# Reshaping a nanobody against a bacterial DUF1722 protein

The starting design is a nanobody that sits against a helix of a bacterial DUF1722 domain-containing protein and the loop just after it. All structures and binding effects here are model predictions, and experiments might show something different.

Target: MKERGKIEKLWREEKYRVLFHDQNAYHSIRTLLKSPTTLGEVKEHITHALTITPTKGSVINAFEHMWGYFKKQCTQYEKQHSRELKALYIENQIDYFELLSFLKNLADKYAVEYLQQSTILNITK

Starting nanobody: EVQLVESGGGLVQPGGSLRLSCAASGFTFGSAVVAWYRQAPGKGRELVAGIMGSGGATYADSVKGRFTISRDNAKNTLYLQMNSLRPEDTAVYYCAAVESVSPGYRIKYHWGQGTLVTVSS

The predicted pose of the binder on its target:
């Protein structure tokens, strides 16, 4: 029970970071969590996932999932800027830190606690 | 002190095979995430394959079907069997031990000194 609470907290904080690195690892950990497990086993799977080099696809996929938190409250400018940043990233004009910085600023602006607690938005260069 | 010592690199013709070994000491090998990375001249270091203590493994797309990562926990040794080698596999290959630090913030790498693999006619 108390260990399961630690596992769920860890996953809540790390799921978008795992998704940023690799979608298959994300789904494997979700499957692992459907059955009894240990904090150590979950940490091992997360650690392994974080060694996988992010791809353009995995970065965009994580960006879209996190962007979804703002769709009902964002301004038209923010919506347009989201599309512009994604396009620039796809075209190699910016790196992914620009995408993460944008999401972090919105999470703080709109006080979206779930994203504020997500470690992917607290990684600096 | 964590030590990782790679061996088995060398010169091989395209289509050939090599088996890399990494002798590990100074940490609990059987529960560690361990991996092979490589760095070609003028390029960044990239993951080749990683393996969990439980045996689950992941491969870079460029090596799937050609390379096999394995571990022998009784001998504290990590292996990379490389088959069907190509000139683009030429790189220094590094053994890494990967440690999780507190949930969510960092993974810490311990690196070997590397072993050179050259694939050339």

Numbering runs sequentially along each chain, without an antibody scheme. The binder's V33, in CDR1, rests on target T47 and H48. In CDR2, M52 lies across target E44, H45 and H48, while the G53 backbone and T58 hydrogen-bond to E44 and H48, respectively. CDR3 covers target T47, L50 and T51 and reaches R17. From the framework, Y37 hydrogen-bonds to the target's T51 backbone and L47 meets its I52.

Each design is made from the parent, the best design so far. Substitutions always refer to the binder.

## V33->Y + I51->L

V33 sits against target T47 and H48, while I51 in CDR2 only grazes H48. The pair brings a large predicted loss, and the model finds no reliable placement for the binder. Tyrosine may be too bulky for the space valine fills, though the substitutions cannot be judged separately.

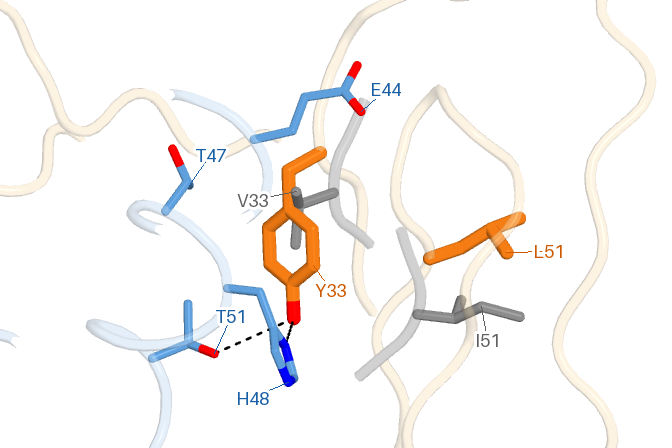
V33->Y + I51->L near target E44, T47, H48 and T51, with old side chains gray, new ones orange and target residues blue. Each close-up shows one of several predicted models, with close polar atoms joined by dashes; the discussion ignores those that don't recur across predictions.

## M52->K + E99->Q

M52 spans target E44, H45 and H48, and E99 in CDR3 brushes T47. By the model, this design is much less likely to bind. Lysine might seem a natural partner for E44, but no dependable structure emerges to show which substitution causes the trouble.

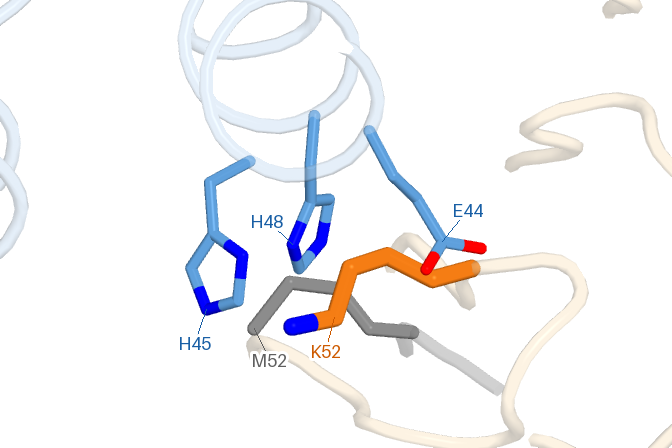
M52->K beside target E44, H45 and H48.

## G53->L

G53 hydrogen-bonds to target E44 through its backbone. With leucine here, predicted affinity falls. The bond survives, and binder Y105 even gains contact with target E14 and K43, so the contacts do not explain the loss. The loop may need glycine's conformational freedom.

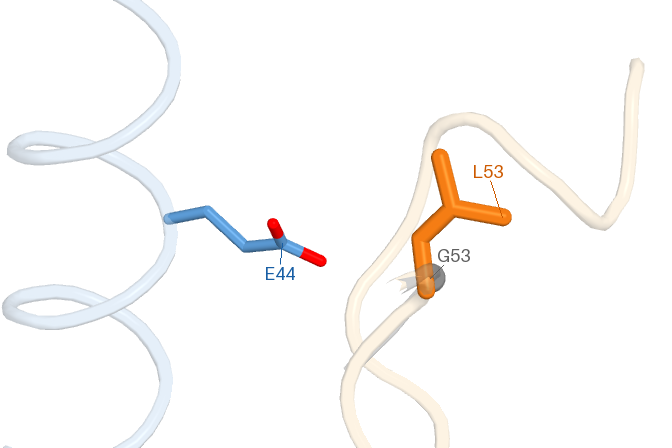
G53->L next to target E44.

## G104->R

G104, in CDR3, makes faint contact with target T119. Arginine leaves predicted affinity about the same and is not kept. It only skims target Q117, T119 and N122, probably too loosely to matter.

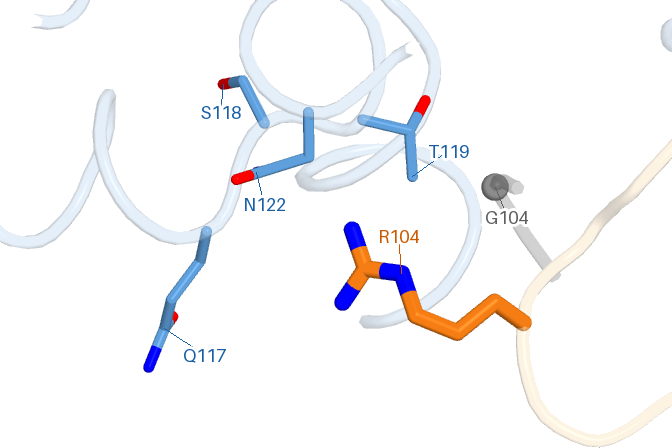
G104->R near target Q117, S118, T119 and N122, with the old binder overlaid on the new pose.

## M52->I + P103->N

This design branches the side chain lying over target E44, H45 and H48 and replaces a CDR3 proline that grazes E14. The calculation shows no real preference, so the parent stays. Isoleucine keeps methionine's partners, N103 has no lasting contact, and binder V101 now meets target K43. Similar packing may explain the similar result.

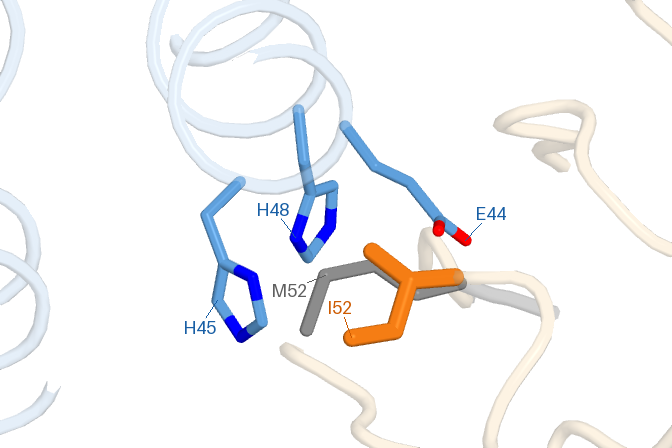
M52->I against target E44, H45 and H48.

## R106->Y

R106, in CDR3, lightly touches target R17, another positive residue. Predicted binding is essentially unchanged with tyrosine, which is set aside. Its contact with R17 is just as faint, suggesting there is little repulsion to relieve.

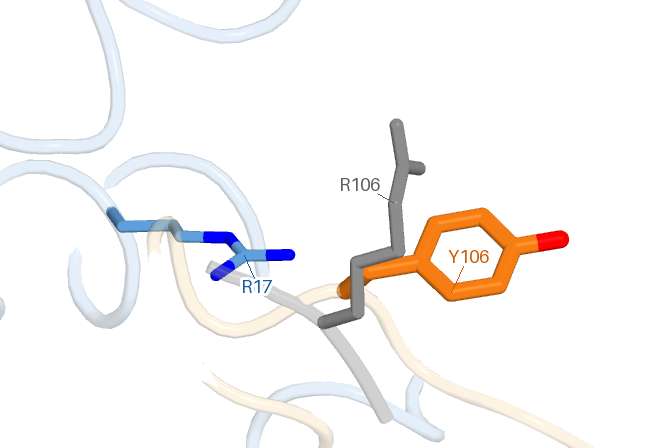
R106->Y beside target R17.

## S100->R + Y109->I

In CDR3, S100 rests on target T47 and Y109 on T51. Changing both is predicted to destabilize the complex. R100 keeps the T47 contact and forms a salt bridge with target E14, but also approaches the positive R17. I109 has no stable contact with the target. Repulsion, lost packing or both could outweigh the bridge.

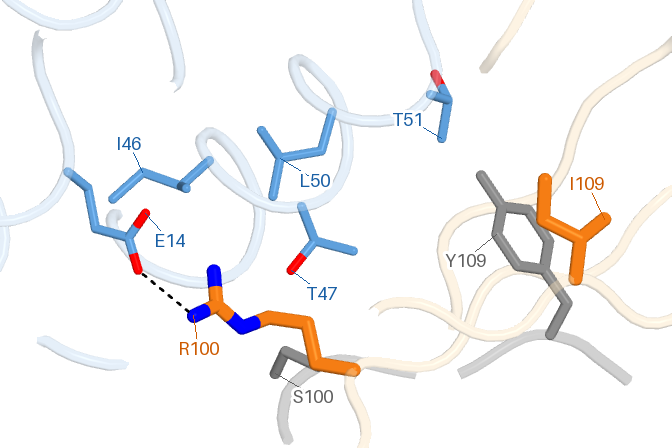
S100->R + Y109->I with target E14, I46, T47, L50 and T51.

## M52->R

The methionine across target E44, H45 and H48 now becomes arginine. Predicted affinity rises, and this design becomes the parent. R52 preserves the packing and adds hydrogen bonds to H45 and H48. Its long stem apparently does methionine's job, while its guanidinium tip suits the polar histidines.

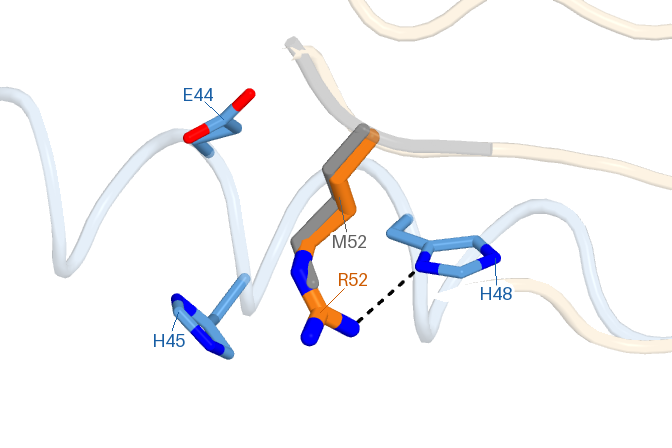
M52->R with target E44, H45 and H48.

## V33->N

In the new parent, V33 nestles against target E44, T47 and H48. Asparagine is strongly disfavored by the calculation. The binder adopts a different pose, with N33 hydrogen-bonding to the target's K34 backbone and touching S35. Together with the tyrosine design, this suggests that the original pose depends on a compact, nonpolar residue here.

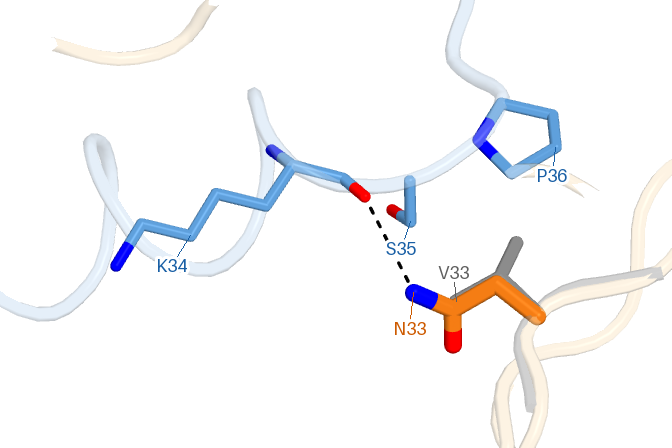
V33->N near target K34, S35 and P36, with the old binder overlaid on the new pose.

## Y109->H

Y109 only brushes target L50 and T51 in this parent. Histidine produces neither a clear predicted gain nor a loss, and tyrosine stays. H109 makes no persistent contact, so the ring's light touch seems to contribute little.

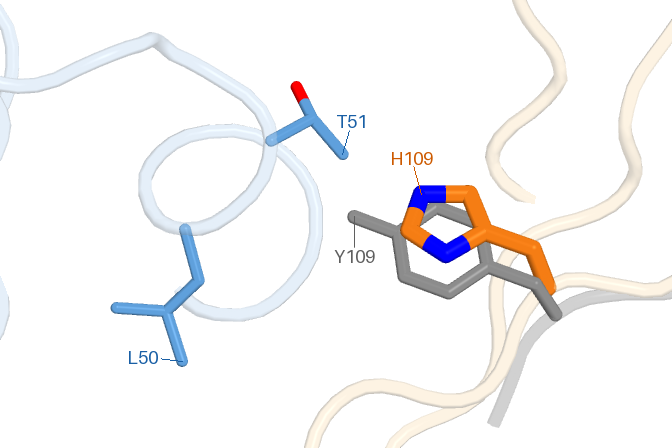
Y109->H beside target L50 and T51.

## R52->L + Y109->F

R52 lies along target E44 and hydrogen-bonds to H45 and H48, while Y109 skims L50 and T51. Predicted affinity falls sharply, and the binder's position becomes uncertain. Losing arginine's hydrogen bonds is a plausible cause, since position 109 tolerates histidine. Yet methionine and isoleucine manage without those bonds, so leucine's shape or the phenylalanine may also matter.

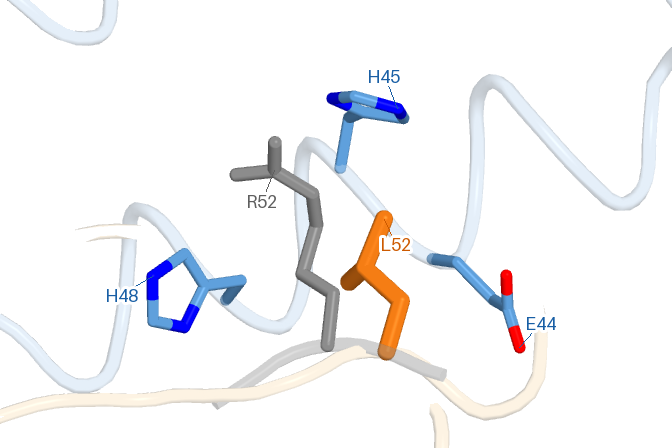
R52->L with target E44, H45 and H48.

## G50->Q

G50, in CDR2, sits just within reach of target H48. Glutamine makes the design far less likely to bind, by the model, which cannot settle on a pose. There may simply be no room for a side chain.

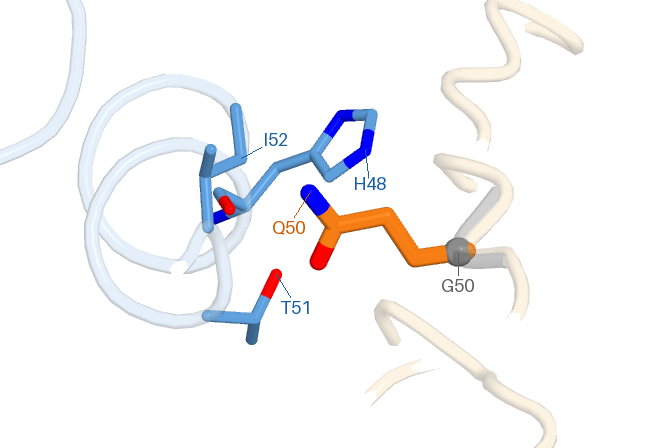
G50->Q near target H48, T51 and I52, with the variant overlaid on the earlier design's pose.

## G50->D + Y109->F

The glycine beside target H48 becomes aspartate, and the tyrosine near L50 and T51 loses its hydroxyl. The result is a large predicted loss, with no trustworthy structure. Crowding at position 50 would fit the glutamine result, although phenylalanine's share is not isolated.

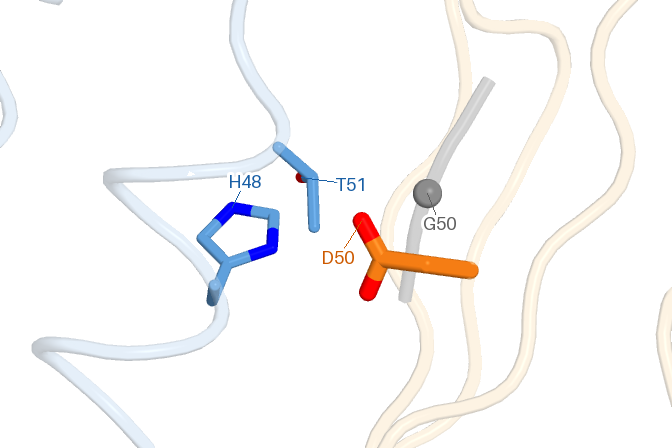
G50->D beside target H48 and T51.

## S31->H

S31, in CDR1, has a glancing contact with target E44. Predicted affinity holds about level with histidine, and the parent is retained. The larger residue still only grazes E44, as might be expected at the rim of an interface.

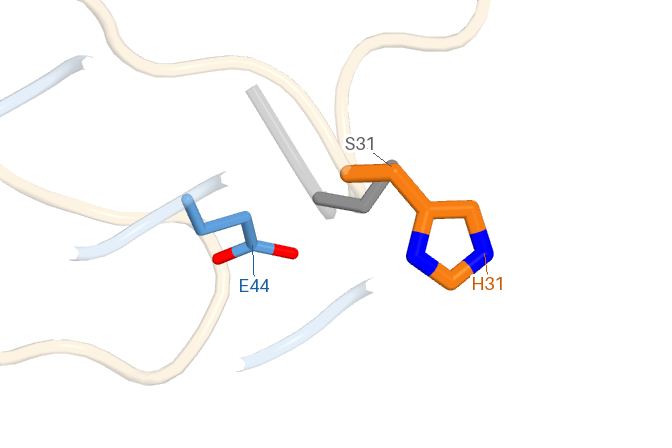
S31->H next to target E44.

## S100->L

In this parent, S100 makes only slight contact with target T47. Leucine is favored by the calculation and is carried forward. It reaches toward target E14, R17, K43, I46, T47 and L50. Each contact is light, but together they may help fill a space that serine leaves open.

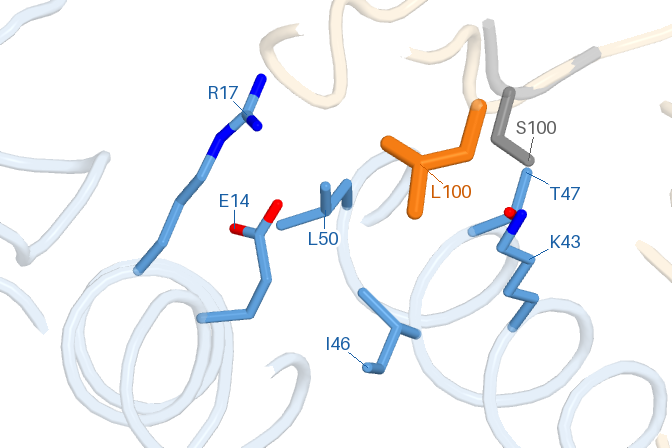
S100->L among target E14, R17, K43, I46, T47 and L50.

## V98->L + L100->D

V98, in CDR3, presses on target T47 and T51, while L100 loosely touches the patch around K43 and I46. The pair is predicted to stabilize the complex, and both substitutions are kept.

L98 extends its packing to target L50, and D100 forms a salt bridge with K43. Binder A35 and Y37 close against target T51, with Y37 regaining its hydrogen bond to that residue's backbone. In exchange, V33 loses contact with target E44, R52 its bond to H45, and Y105 its backbone bond to R17. Fuller packing and charge pairing could both contribute, and neither substitution can take sole credit.

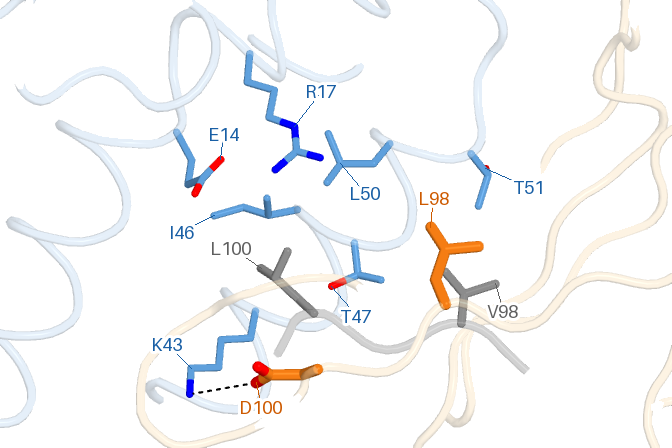
V98->L + L100->D among target E14, R17, K43, I46, T47, L50 and T51.

## M52->R + V98->L + S100->D

The best design of the series carries these substitutions relative to the start. By the model, it is far more likely to bind than the starting nanobody, and its interface is predicted with confidence.

Final nanobody: EVQLVESGGGLVQPGGSLRLSCAASGFTFGSAVVAWYRQAPGKGRELVAGIRGSGGATYADSVKGRFTISRDNAKNTLYLQMNSLRPEDTAVYYCAALEDVSPGYRIKYHWGQGTLVTVSS

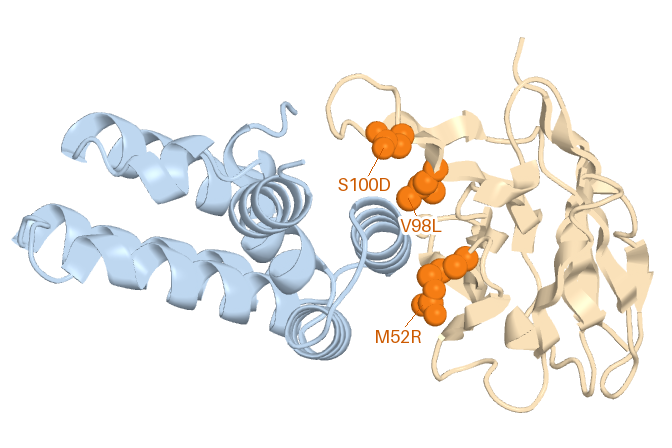
The whole final complex, with the target pale blue, the binder pale orange and side chains that differ from the start as orange spheres.

## What this target wants from a binder

The predictions favor a binder that follows the target from K43 to T53, pairing polar groups with one end and nonpolar packing with the other. Around target E44, H45 and H48, they favor arginine at binder position 52, supported by hydrogen bonds from G53 and S54 to E44 and from G50 and T58 to H48. A compact V33 fits against target T47 and H48.

Farther along, binder L98 and I107 cover target T47 and L50, while A35, Y37 and L47 gather around T51. Binder Y105 spans both helical stretches, touching target L10, E14, K43 and I46. At binder position 100, the calculation favors leucine over serine and, when L98 comes with it, an aspartate facing target K43.

The predictions argue against replacing the binder's glycines at 50 and 53 or making position 33 polar. Tyrosine at 33, lysine or leucine at 52 and arginine at 100 also deserve caution, though each appears only alongside another substitution. The changes tried at the lightly contacting positions 31, 104 and 106 offer little predicted benefit.